# Changing a minibinder against a Bacteroidota four helix bundle protein

The surface covered by the binder was a long, largely helical face of a four helix bundle protein from Bacteroidota, with hydrophobic side chains along its middle and polar and charged ones at its edges. The starting minibinder, 83 residues in three helices, laid its second helix along this face, with the other two touching the margins.

Target sequence: MLAVCFKVPKSREYNAFVNQLIRSSSSVGANYRASQRAKSTADFINKLKIVEEEADESVYWLEIFEEILPTHSKEVLKLQKEGKELLAITVASINTAKRNQNRK

Starting binder: SKQKELIKQQKKYIKALKKLVKKKKKNGSSIKLDIIIAILLAIALIIYLALRLYKIIYGDDEYDEEEEELDKEFKEVVKEANN

Predicted starting complex, target first:
């Protein structure tokens, strides 16, 4: 089991990823609470851009983990594929909101 | 633990998502409602990825019904948001 554990310095890379998620979740949660107060449409779009960047970065981290976890590559690839599909849904919703705001 | 905190946050965001998707289906969409749903989907996606990656990296053998229920609920609400 030690040999498998040494293929990836799991806690360091995972901790970096989790710390990024905690910052992202806090920022997006604040954006969610602020959006409930019906601020300007420009404020909503800025919040969407931040959230889109954080979601895209999360999927990028999965690409990194696929390269450094070769013994788990099947499971990471499955999660990456699923994550990309879910990201596409999120981006479609963001783009629809941006397009509607721009057209007025 | 970080994992338990993420589970707690995910429950909150999925609950909010279910309410908003139901409202959208009942009353129709609006720009504001679509934006809020998109924000919550992104949060829930980020947390979902973190929780799933945790299981892959640390190889948790312990059965965790709470996480399995959250994963199922998240996927269901994503499907409902697309309908």
């Amino acid at each position: 089991m030690l040999a498998v554990c040494f293929k990836v310095p799991k806690s360091r890379e995972y901790n970096a990823f989790v710390n990024q998620l905690i910052r992202s979740s806090s920022s997006v949660g604040a954006n969610y609470r602020a959006s409930q107060r019906a601020k300007s449409t420009a404020d909503f779009i800025n919040k969407l851009k931040i959230v889109e960047e954080e979601a895209d970065e999360s999927v990028y981290w999965l690409e990194i983990f696929e390269e450094i976890l070769p013994t788990h590559s099947k499971e990471v690839l499955k999660l990456q594929k699923e994550g990309k599909e879910l990201l596409a849904i999120t981006v479609a919703s963001i783009n629809t909101a941006k397009r509607n705001q721009n057209r007025k | 633990s970080k994992q338990k905190e993420l589970i707690k946050q995910q429950k909150k965001y999925i609950k909010a998502l279910k309410k908003l998707v139901k409202k959208k289906k009942k009353n129709g969409s609006s720009i504001k409602l679509d934006i809020i749903i998109a924000i919550l989907l992104a949060i829930a996606l980020i947390i979902y990825l973190a929780l799933r990656l945790y299981k892959i990296i640390y190889g948790d053998d312990e059965y965790d019904e709470e996480e399995e229920e959250l994963d199922k609920e998240f996927k269901e609400v994503v499907k409902e948001a697309n309908n």

All structures, and all verdicts on whether a change helped, hurt or left binding alone, came from computation rather than measurement. Each candidate was made from the best design so far and compared with it.

## A16E

Binder A16, in the first helix, only grazed target Y32. With glutamate there, predicted affinity was essentially unchanged. E16 found no consistent partner, which may explain why, and the starting design was kept.

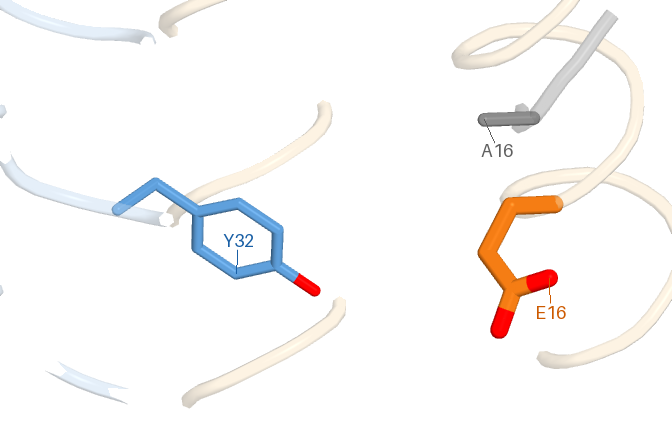
A16E near target Y32, with the old side chain gray, the new one orange and target residues blue. Only one of the repeated predictions is pictured each time, with dashes for its possible hydrogen bonds; only those that persist from model to model count as bonds in the text.

## I39F and V78A

Binder I39, in the second helix, lay against target Y32, L48 and V51, while V78, in the third, touched target L86 and I89. The calculation favored this candidate, and it became the best design so far. F39 kept the old contacts and reached target S35, F44 and K47, while A78 retained only I89. The ring may have filled its site better, or alanine may have eased a tight fit; the pairing left the credit open.

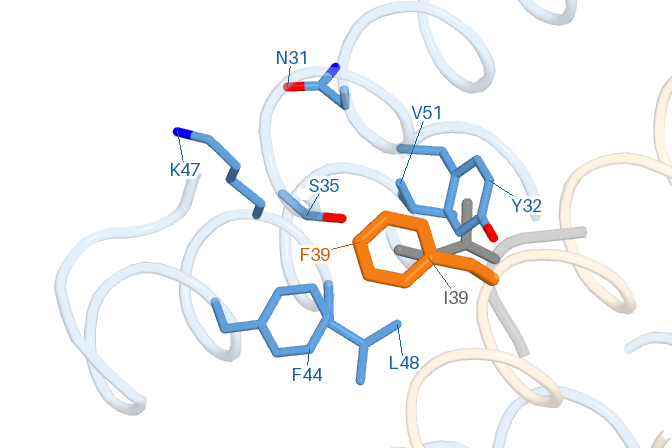
I39F among target N31, Y32, S35, F44, K47, L48 and V51.

## A78M

Binder A78 rested on target I89. Methionine lowered predicted affinity and was not kept. M78 reached target L86, but binder F74 lost its contact with that leucine, so the longer side chain seemed to displace a neighbor rather than fill empty space.

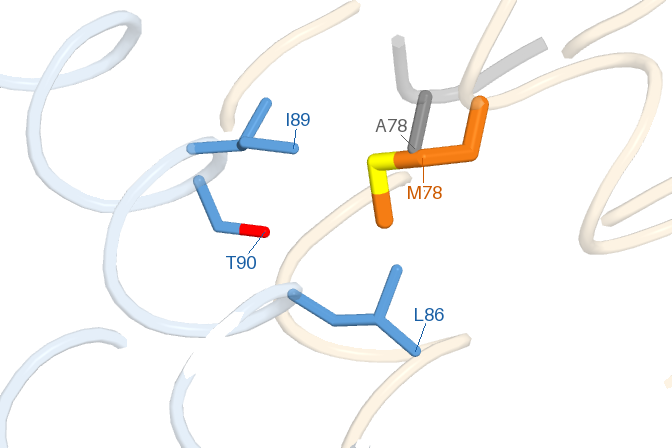
A78M beside target L86, I89 and T90.

## A16E and I35V

Binder A16 had no regular target contact, and I35 sat against target F44 and A97. Predicted affinity rose, and both changes were carried forward. E16 brushed target Y32, V35 kept F44 but gave up A97, and binder F39 gained target N31. The earlier neutral result for A16E points toward the smaller valine, perhaps letting the helix settle, but that comparison was made in a different background.

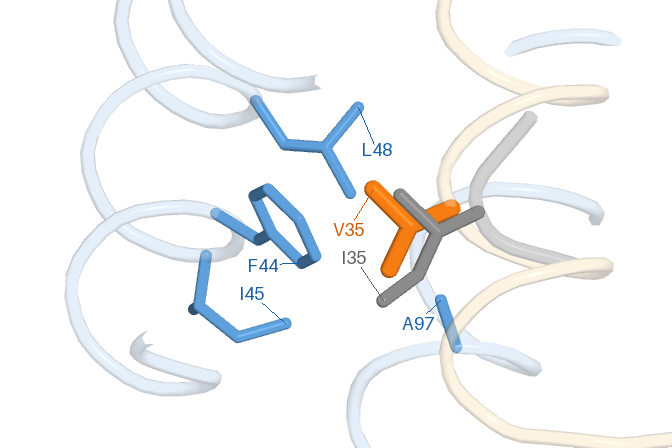
I35V near target F44, I45, L48 and A97.

## I31E and I36A

At the start of the binder's second helix, I31 touched target N100, Q101 and K104, and I36 leaned on target Y32. This pair was favored by the calculation and joined the best design so far. E31 touched Q101, and A36 barely reached Y32. Glutamate plausibly suited those polar, positively charged surroundings better than isoleucine, although contacts were lost overall and neither change was tested alone.

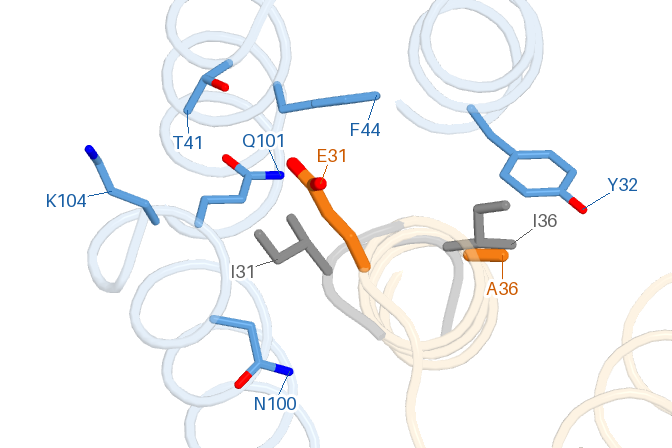
I31E and I36A with target Y32, T41, F44, N100, Q101 and K104.

## E31D and L45I

Binder E31 touched target Q101, and L45 lay on target L86 and L87. Predicted affinity fell sharply, and the candidate was dropped. D31 shifted to target N100 and K104, I45 lost L87, and binder L41 came away from target T90. Either the shorter acid or isoleucine's branching close to the backbone could have disturbed the helix's fit.

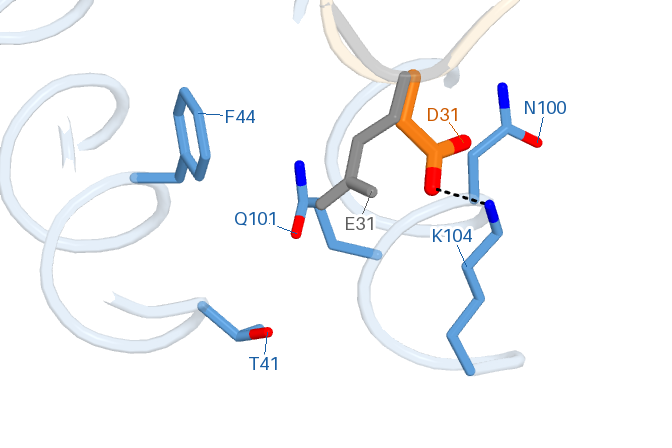
E31D near target T41, F44, N100, Q101 and K104.

## A38M

Binder A38 fitted against target S93 and I94. The calculation disfavored methionine, so alanine stayed. M38 added target L48 and V51 and a backbone hydrogen bond to S93, but binder D34 lost target A97, and binder L40 and I43 lost target Y32. The extra bulk probably wedged the helix away from its other partners.

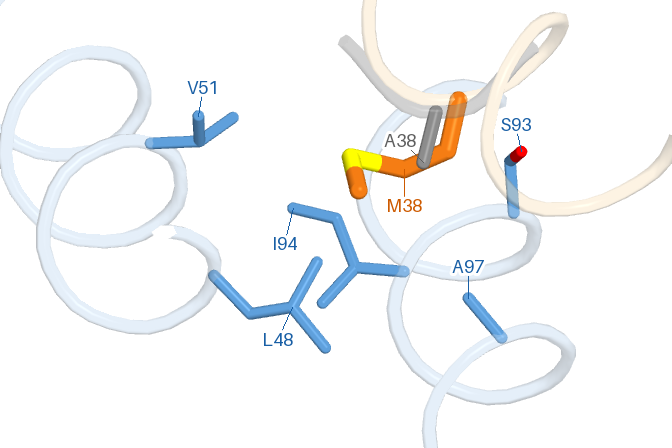
A38M among target L48, V51, S93, I94 and A97.

## L49F and A78L

Binder L49 nestled among target S58, V59, L62 and L79, and A78 touched target I89. Together the changes brought a large fall in predicted affinity and were discarded. F49 kept only L62 and picked up target G83, while L78 spread onto target L86 and T90. The ring may not have fitted the leucine's pocket, and added bulk at 78 had already been disfavored, so both were suspect.

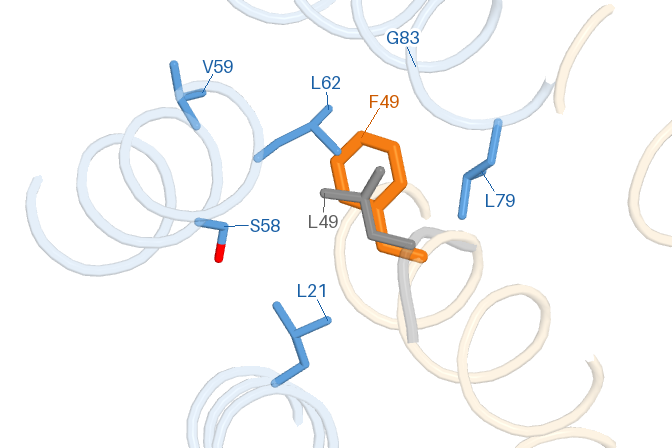
L49F with target L21, S58, V59, L62, L79 and G83.

## F39L

Binder F39 contacted target N31, Y32, S35, K47, L48 and V51. Leucine left predicted affinity about level, and phenylalanine was retained. L39 gave up S35 and K47 but held the rest, suggesting that hydrophobic packing against Y32, L48 and V51 mattered more than an aromatic ring.

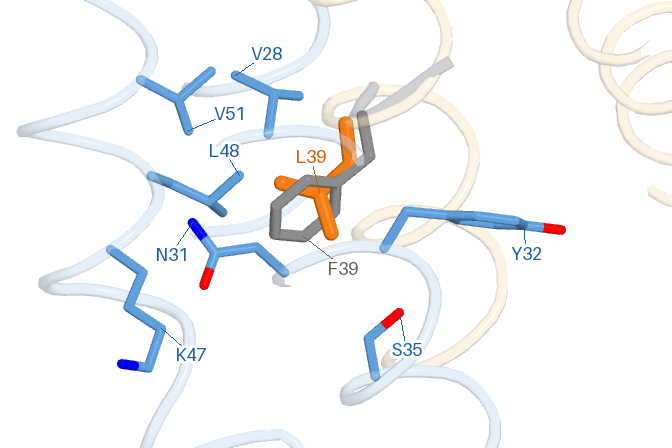
F39L among target V28, N31, Y32, S35, K47, L48 and V51.

## Y48S and K75S

Binder Y48 lay on target L79 and L86 and hydrogen bonded to target E82, which also formed a salt bridge with binder K75. The double serine candidate was strongly disfavored by the calculation and set aside. It could not be placed reliably on the target, so its contacts were unknown. Removing hydrophobic cover and a charge pair together may have cost too much.

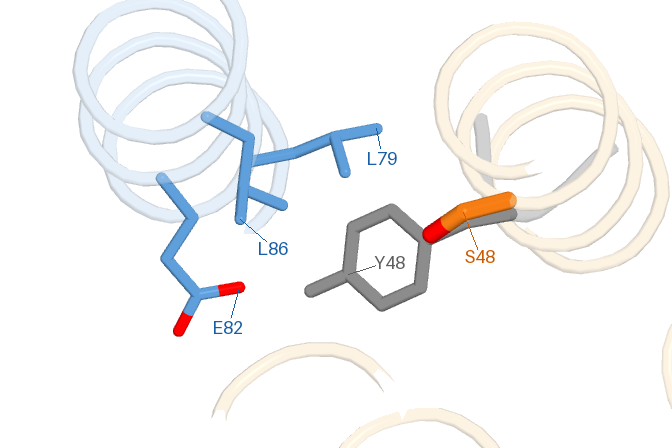
Y48S near target L79, E82 and L86.

## S29T

Binder S29, in the loop before the second helix, hydrogen bonded to target N100. Threonine made little difference to predicted affinity and was not adopted. T29 barely reached N100, so that peripheral bond apparently contributed little.

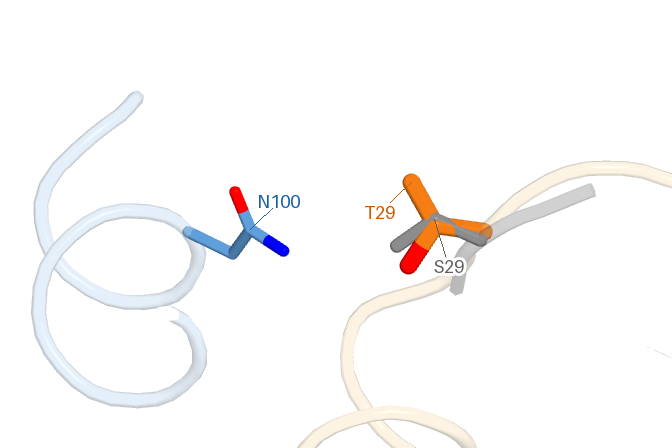
S29T beside target N100.

## L20M and A78M

Binder L20 skimmed target Y32, and A78 still rested on target I89. Predicted affinity fell, and neither change was kept. M20 made no lasting contact, while M78 again took up target L86 as binder F74 lost it. That repeated pattern made position 78 the likelier cause.

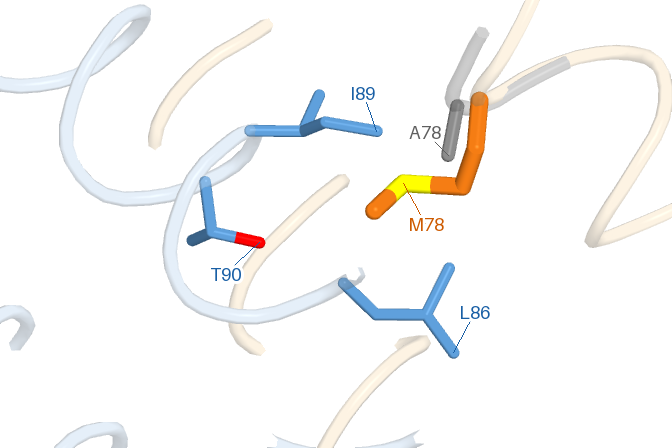
A78M with target L86, I89 and T90.

## Y48M

Binder Y48 covered target L79 and L86 and offered its hydroxyl to target E82. With methionine, predicted affinity rose, giving a new best design so far. M48 touched only L86, but elsewhere binder A38 gained target L48, binder F39 gained target F44, and binder L53 gained target F17. The hydrogen bond was evidently dispensable, and a flexible hydrophobic side chain may have let the whole helix seat better.

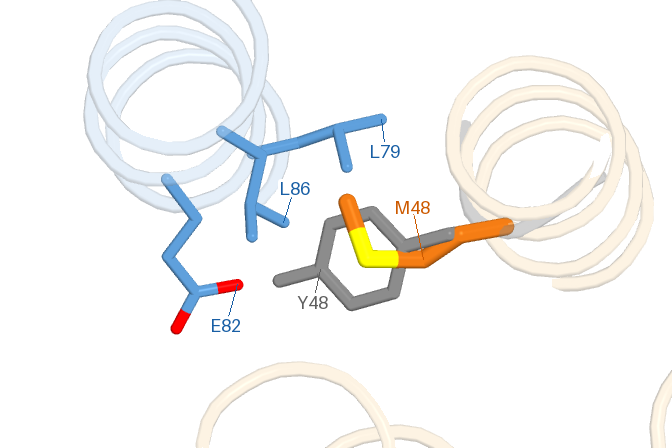
Y48M beside target L79, E82 and L86.

## F39I and A42I

Binder F39 spanned target N31, Y32, S35, F44, L48 and V51, while A42 lightly touched target V51 and T90. Predicted affinity dropped steeply, and the pair was rejected. No trustworthy binding pose emerged. Since the starting design had accommodated I39, crowding by I42 seemed the likelier problem, though it was not isolated.

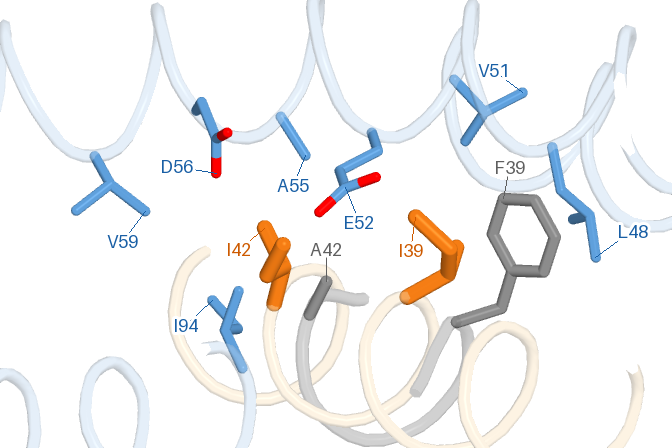
F39I and A42I with target L48, V51, E52, A55, D56, V59 and I94.

## V35M and I47V

Binder V35 touched target T41 and L48, and I47 lay against target S25. The calculation strongly disfavored this candidate, and it went no further. M35 traded L48 for target F44, and V47 barely reached S25. Hydrogen bonds from binder E16, S29 and K32 to target Y32, N100 and the A38 backbone, respectively, also disappeared. Methionine may have pushed this end of the binder out of position, but the lost packing at 47 could also have counted.

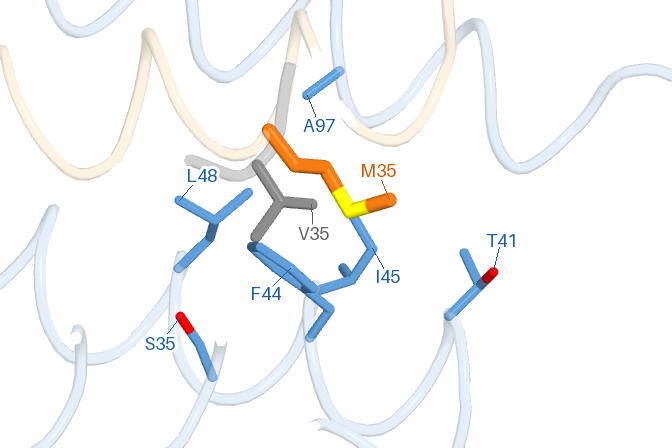
V35M among target S35, T41, F44, I45, L48 and A97.

## E16S

By this stage binder E16 hydrogen bonded to target Y32. Serine caused a large fall in predicted affinity, so glutamate stayed. S16 had no stable contact, and binder E31 and K32 lost their hold on target T41, with K32 also losing the target A38 backbone. Glutamate had been neutral in the starting design, where it made no such bond, so its value probably depended on the surrounding changes bringing Y32 within reach.

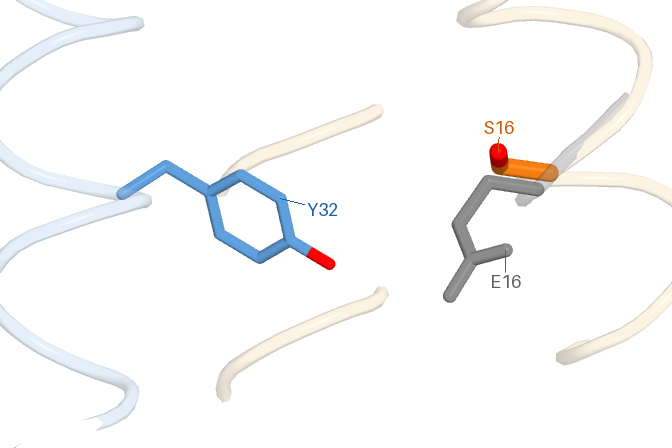
E16S near target Y32.

## L41M and R52I

Binder L41 rested on target T90, while R52 lay along target L79 and formed a salt bridge with target E82. This candidate was heavily disfavored by the calculation and was not kept. Its position on the target was too uncertain to assign contacts. Losing the charge pair was a plausible cause, though a contribution from M41 could not be excluded.

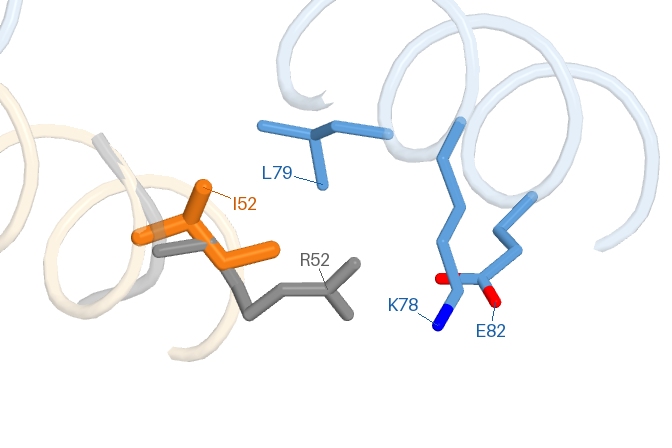
R52I, laid onto the earlier design's pose, with target K78, L79 and E82.

## The resulting design

The best design overall was the Y48M candidate, which also carried A16E, I31E, I35V, I36A, I39F and V78A. Its predicted affinity was far above that of the start, and its interface was modelled with confidence.

Final binder: SKQKELIKQQKKYIKELKKLVKKKKKNGSSEKLDVAIAFLLAIALIIMLALRLYKIIYGDDEYDEEEEELDKEFKEVAKEANN

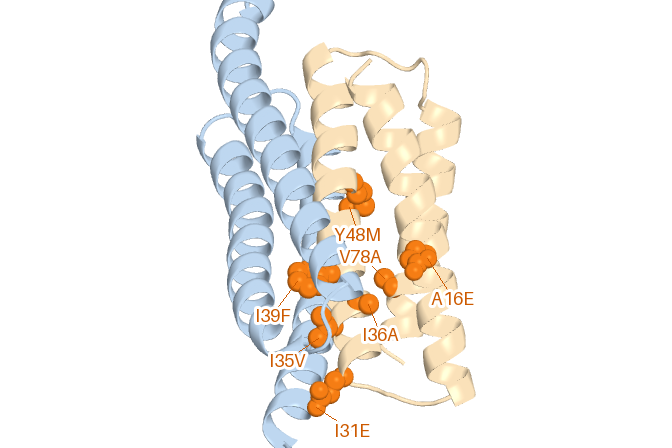
The final complex, with the target pale blue, the binder pale orange and side chains that differ from the start as orange spheres.

## What this target wants from a binder

The predictions favored a closely seated, hydrophobic second helix. Binder position 39 carried the packing against target Y32, L48 and V51, with phenylalanine or leucine serving about equally. Binder L45 and M48 covered target L86, and binder L49 and L53 met target L79; methionine was preferred to tyrosine at 48. Small side chains suited the close approaches: alanine at binder 38 and 78 and, on evidence from paired changes only, valine at 35 and alanine at 42.

At the edges, the predictions favored long polar side chains. Binder E16 bonded to target Y32 once the neighboring fit allowed it, binder E31 paired with target T41 and K104, and binder R52 and K75 both engaged target E82. Of these, only E16 was tested alone.

The things to avoid, by these calculations, were extra bulk at the close approaches, shortening binder E16 or E31, and removing the positive charges facing target E82, with the caveat that several of those changes came in pairs. A side chain that gained contacts often did so at its neighbors' expense, and the predictions appeared to reward the fit of the whole helix over that of any single residue.